# Fitting a helical minibinder to an acidic methyltransferase surface

A surface rich in carboxylates poses a chemical problem: its charged groups are comfortable in water, and a binder that covers them must replace the interactions they lose. The site considered here, on ribosomal RNA small subunit methyltransferase E from Bacillales, mixes such groups with tyrosine rings and exposed loop backbone. The binder has 70 residues and meets it with two helices.

Target sequence: MQRYFVKPEQMTENDVVITGEDVKHISKVVRLEPGSHIECLNNQGRRTHCRIRSVDKESVAADILEDIESSPELPVYAAVAQALIKGDNLDLVVQKGTELGARSFLLFAAGRSVVKWDSSKVEKKLQRLRKIAKEAAEQSGRQYIPDISYYASTRDMMEEASTYEASLYLDEETAKSGEHHAAADIFSSRPASILALIGPEGGISRDEAQALDQSGCRPVSLGPRILRSESASLYFLSALSYHYEILR

Starting binder: MSKSQRVQSRRIEIKYYRLYNKMPKALREEAARLAAAGHRREAQRRLKAGVRRARKLVQRGQRRELRRVQ

All structures and shifts in binding described here come from computation, not experiment. Each mutant is compared with the parent sequence, meaning the best design up to that point.

## 1. Lys3→Leu

Changing binder Lys3 to leucine raises computed binding. The lysine, near the start of the first helix, forms a salt bridge with target Glu159. Leucine gives up the charge but lies against target Tyr151, Asp156 and Glu159, suggesting that broader packing is worth more here than one ion pair. Leu3 is carried forward.

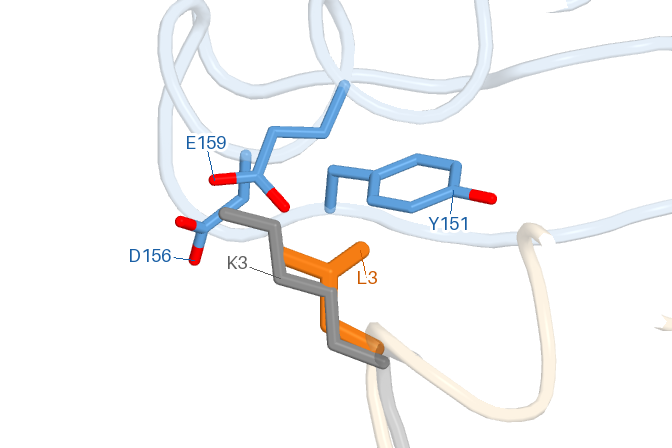
Lys3→Leu, with the old side chain in gray, the new one in orange, and target Tyr151, Asp156 and Glu159 in blue. In every panel, a dashed line is a polar contact in that particular model; the discussion ignores those that don't recur across predictions.

## 2. Glu13→Lys

With Glu13→Lys, the design is far less likely to bind, by the model. In the parent sequence this first-helix glutamate accepts a hydrogen bond from target Tyr77. The mutant cannot be placed reliably on the target, so what the lysine does is unclear. Glu13 stays.

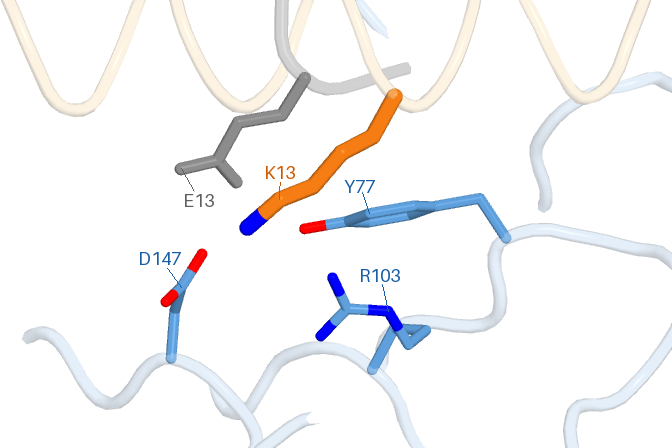
Glu13→Lys beside target Tyr77, Arg103 and Asp147.

## 3. Arg10→Lys and Arg11→Leu

Together, Arg10→Lys and Arg11→Leu send computed binding sharply down. Binder Arg10 forms salt bridges with target Asp147 and Glu160 and hydrogen bonds with Tyr77 and Ser104, while its neighbor Arg11 rests on target Thr163.

The mutant has no dependable bound structure. Lysine keeps the charge but probably cannot reach as many partners as arginine's broad guanidinium group, although the loss cannot be assigned to either change alone. Neither is kept.

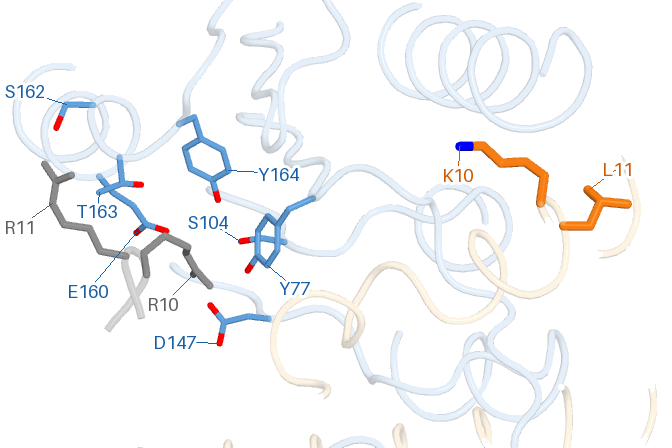
Arg10→Lys and Arg11→Leu overlaid on the parent's pose, near target Tyr77, Ser104, Asp147, Glu160 and Thr163.

## 4. Tyr17→Phe

Tyr17→Phe makes the design more likely to bind, by the model. Removing the hydroxyl from this first-helix residue costs a hydrogen bond to the backbone of target Leu74, but the ring stays against Val76 and Tyr77 and now meets Pro75. This patch may suit a plain aromatic ring, which is cheaper to remove from water.

Elsewhere, binder Arg18 gains a salt bridge to target Glu165, while binder Tyr20 and Arg52 lose contacts with target Gly45 and Asp67, respectively. Phe17 joins the parent sequence.

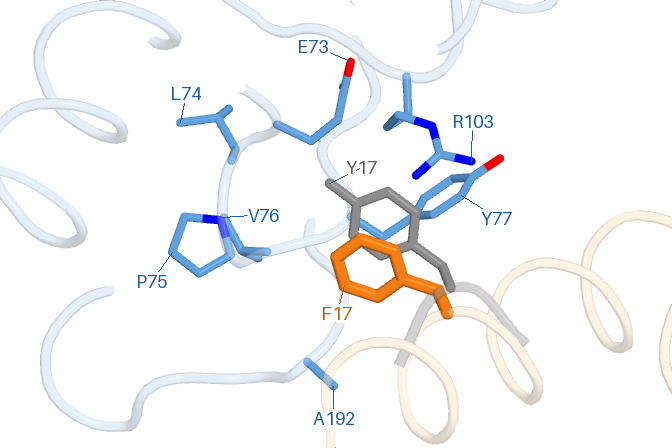
Tyr17→Phe with target residues including Leu74, Pro75, Val76 and Tyr77.

## 5. Glu13→Lys

Made alongside Phe17, Glu13→Lys lowers computed binding steeply. The change removes the glutamate that bonds to target Tyr77, and no trustworthy arrangement of the complex emerges to explain the result further. The parent sequence is unchanged.

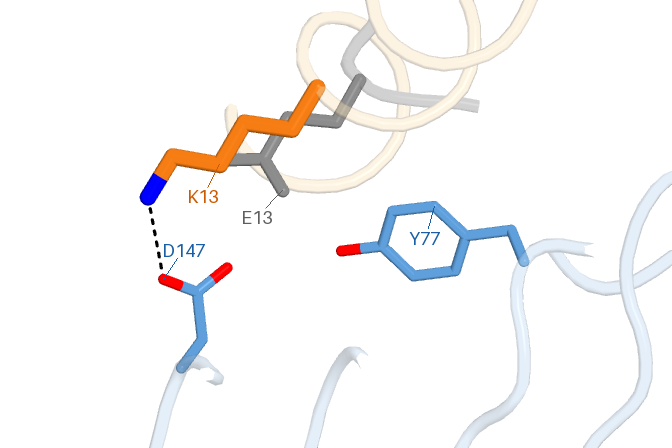
Glu13→Lys near target Tyr77 and Asp147.

## 6. Val51→Leu

When Val51 in the binder's second helix becomes leucine, computed binding goes up. Valine makes no lasting contact with the target, whereas the longer leucine reaches target Glu69. That extra reach may explain the gain, as may leucine's greater preference for helices. Binder Asn21 also gains a hydrogen bond to the backbone of target Pro75. Leu51 is retained.

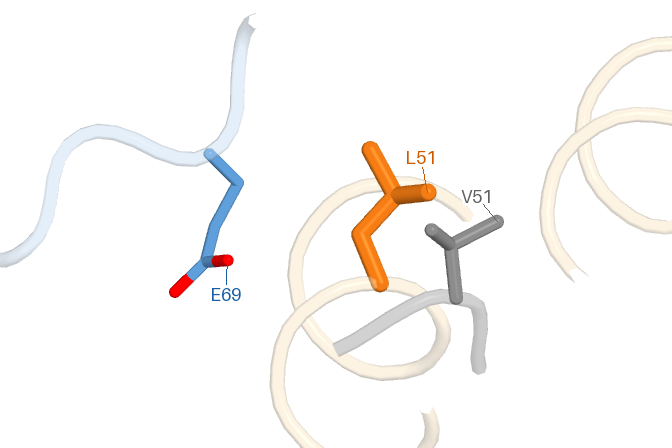
Val51→Leu next to target Glu69.

## 7. Ile14→Met

Ile14→Met brings a large fall in computed binding. From the first helix, both side chains touch the same target residues: Tyr77, Thr163, Tyr164 and Ser193. The contacts therefore do not explain the fall. Possibly the stiff, branched isoleucine fills this space at a lower entropic cost than flexible methionine. Ile14 remains.

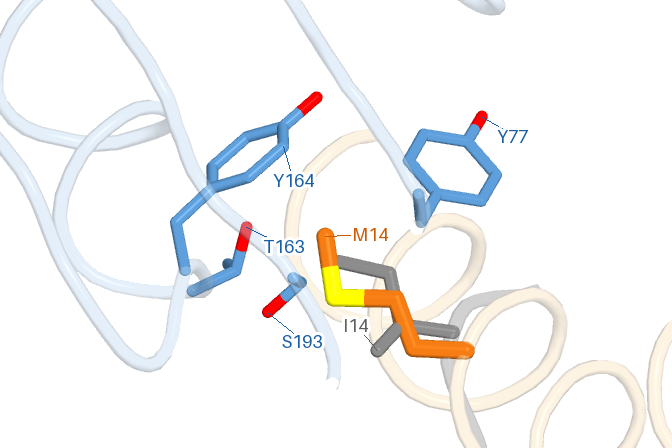
Ile14→Met among target Tyr77, Thr163, Tyr164 and Ser193.

## 8. Glu13→Lys

In the parent sequence carrying Leu51, Glu13→Lys leaves the design much less likely to bind, by the model. Lysine trades the hydrogen bond to target Tyr77 for a salt bridge with target Asp147. Hydrogen bonds also vanish between binder Arg6 and target Tyr151, and between binder Asn21 and target Pro75. In this setting the new ion pair apparently does not cover the losses, and the change is dropped.

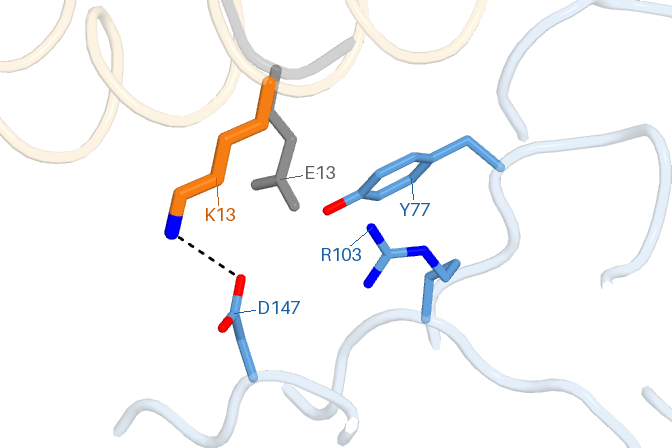
Glu13→Lys with target Tyr77, Arg103 and Asp147.

## 9. Ser9→Thr

After Ser9→Thr, computed binding is about the same. Neither residue at this first-helix position holds a steady contact with the target, so the added methyl group seems to have little to act on. The parent sequence keeps serine.

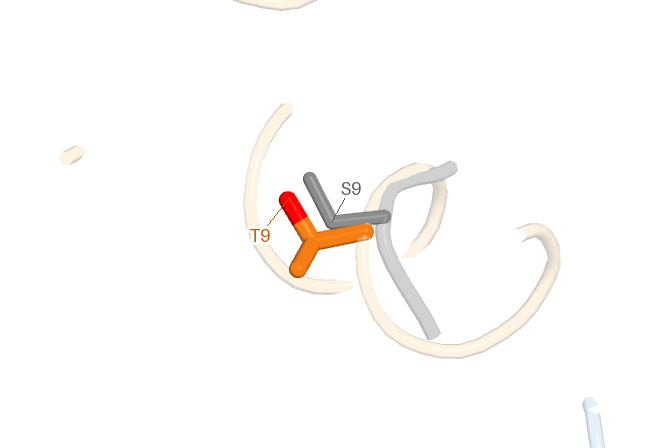
Ser9→Thr, with no target residue near enough to draw.

## 10. Glu13→Val

Replacing binder Glu13 with valine drives computed binding far down. Valine touches target Tyr77 but cannot hydrogen-bond to it. Binder Arg6 and Arg10 also lose their hydrogen bonds to target Tyr151 and Ser104, respectively, so the cost may extend to the surrounding polar network. Valine is not adopted.

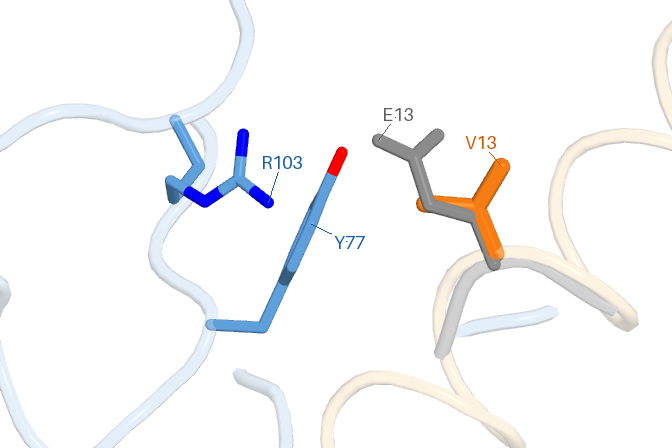
Glu13→Val beside target Tyr77 and Arg103.

## 11. Arg10→Gln

The Arg10→Gln mutant is far less likely to bind, by the model. Glutamine can form hydrogen bonds, but it is shorter than arginine and has no charge to pair with target Asp147 and Glu160. Although the mutant's placement is too uncertain to inspect, this single change suggests that the arginine's network is central to the interface. Arg10 is kept.

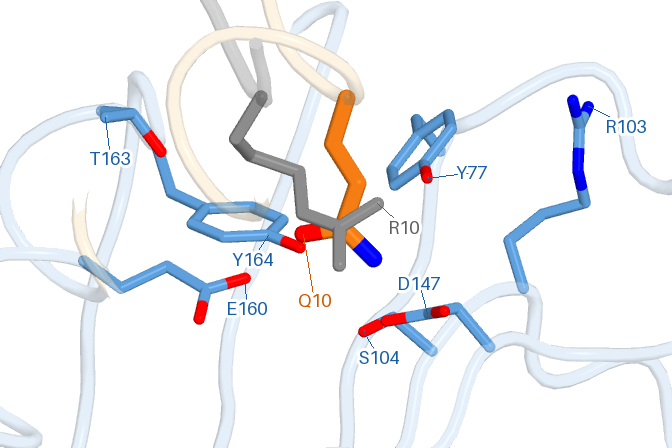
Arg10→Gln overlaid on the parent's pose, near target Tyr77, Ser104, Asp147 and Glu160.

## 12. Glu13→Lys and Arg68→Ala

Combining Glu13→Lys with Arg68→Ala cuts computed binding severely. In the parent sequence, Glu13 bonds to target Tyr77, while Arg68, at the end of the second helix, has no regular partner on the target. The model finds no convincing complex for the mutant, leaving no new contacts to interpret. Both changes are set aside.

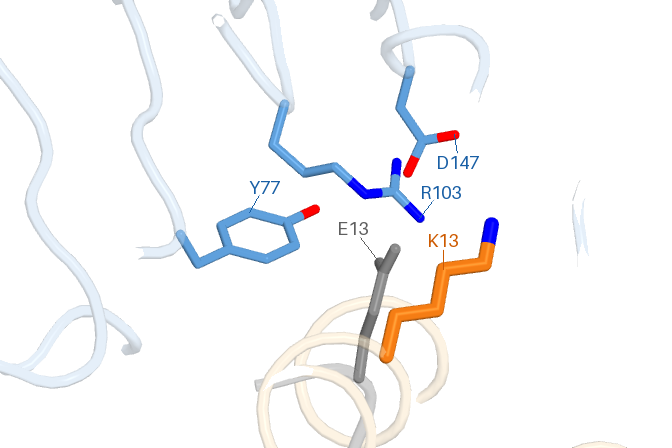
The Glu13→Lys change of this pair, near target Tyr77, Arg103 and Asp147.

## 13. Arg55→Glu

With Arg55→Glu, computed binding drops a long way. On the second helix, binder Arg55 lies close to the like charge of target Arg46, but it also forms salt bridges with target Asp67 and Glu69. Glutamate only grazes target Gly45 and Gln143, and binder Leu51 loses its contact with target Glu69. The acidic partners appear to matter more than the nearby positive charge. Arg55 stays.

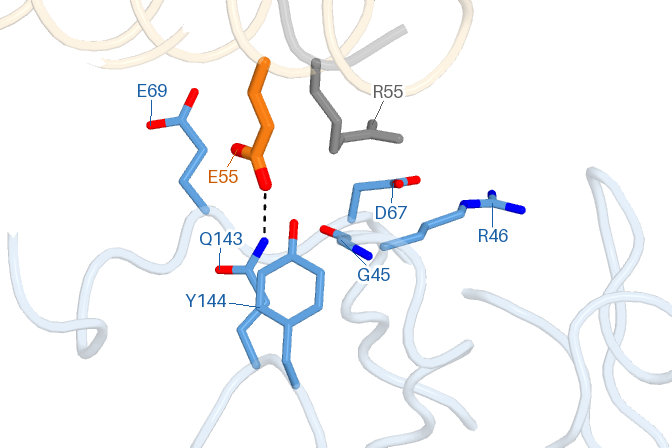
Arg55→Glu with target residues including Gly45, Arg46, Asp67, Glu69 and Gln143.

## 14. Glu13→Lys and Pro24→Val

Combining Glu13→Lys with Pro24→Val raises computed binding greatly. Binder Lys13 forms a salt bridge with target Asp147 in place of the glutamate's bond to Tyr77. Binder Arg6 shifts its hydrogen bond from target Tyr151 to the backbone of Tyr150. Neither proline nor valine at position 24 makes steady contact with the target.

Mutant 8 has the same parent and the same salt bridge yet fares badly, so Pro24→Val accounts for the difference between them. Proline lacks a backbone amide hydrogen and distorts helices; replacing it may let the first helix settle in a way that accommodates Lys13. Val24 is not tested alone, so whether the lysine adds anything is unknown. Both changes are carried forward.

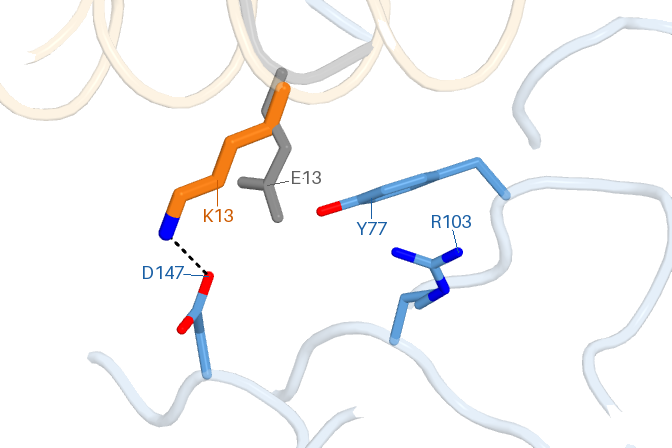
The Glu13→Lys change of this pair, beside target Tyr77, Arg103 and Asp147.

## 15. Arg55→Trp

Arg55→Trp makes the design much less likely to bind, by the model. Tryptophan lies against target Gln44, Gly45 and Tyr144 but forfeits the salt bridges to Asp67 and Glu69. As with glutamate at this position, losing those ion pairs is the likely cost, and the parent sequence keeps Arg55.

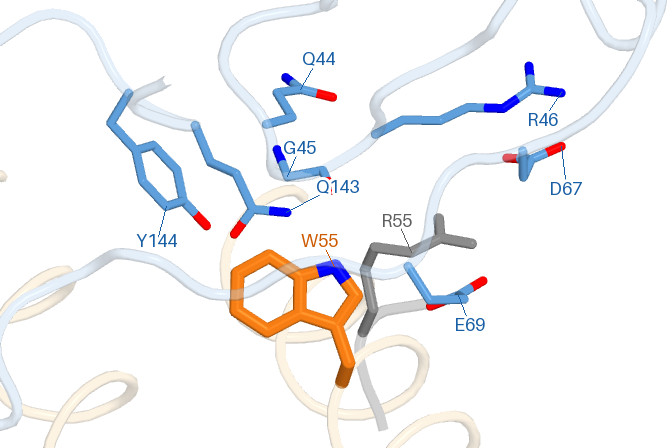
Arg55→Trp with target residues including Gln44, Gly45, Asp67, Glu69 and Tyr144.

## What the target asks of a binder

The best design is mutant 14, which carries Lys3→Leu, Glu13→Lys, Tyr17→Phe, Pro24→Val and Val51→Leu. Its computed binding is far above that of the starting binder, and its interface is predicted with confidence.

Final binder: MSLSQRVQSRRIKIKYFRLYNKMVKALREEAARLAAAGHRREAQRRLKAGLRRARKLVQRGQRRELRRVQ

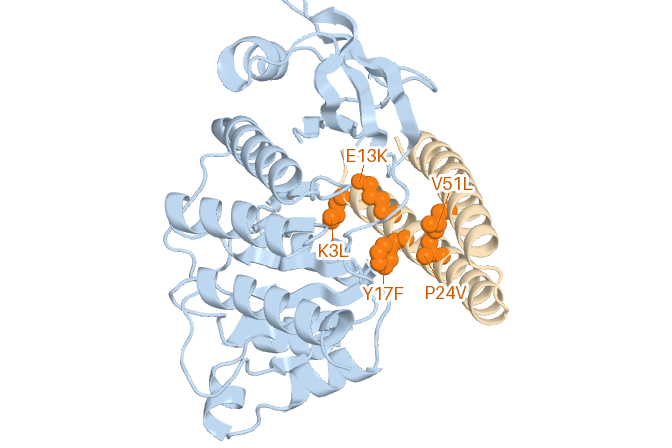
The final complex, with the target in pale blue, the binder in pale orange, and side chains that differ from the start as orange spheres.

The predictions favor a binder with arginines placed where each can engage a pair of target carboxylates: Arg10 with Asp147 and Glu160, and Arg55 with Asp67 and Glu69. Around these anchors they favor nonpolar side chains of particular shapes: leucine at binder position 3 against target Tyr151, isoleucine at 14 against Tyr77 and Tyr164, phenylalanine at 17 against Pro75, Val76 and Tyr77, and leucine at 51 against Glu69.

They disfavor removing either anchor's positive charge, and they disfavor methionine at binder position 14 or valine at 13. Position 13 depends on its setting: glutamate is preferred while Pro24 remains, and lysine fares well only alongside Val24. A side chain facing this target is therefore best judged together with the helix that presents it.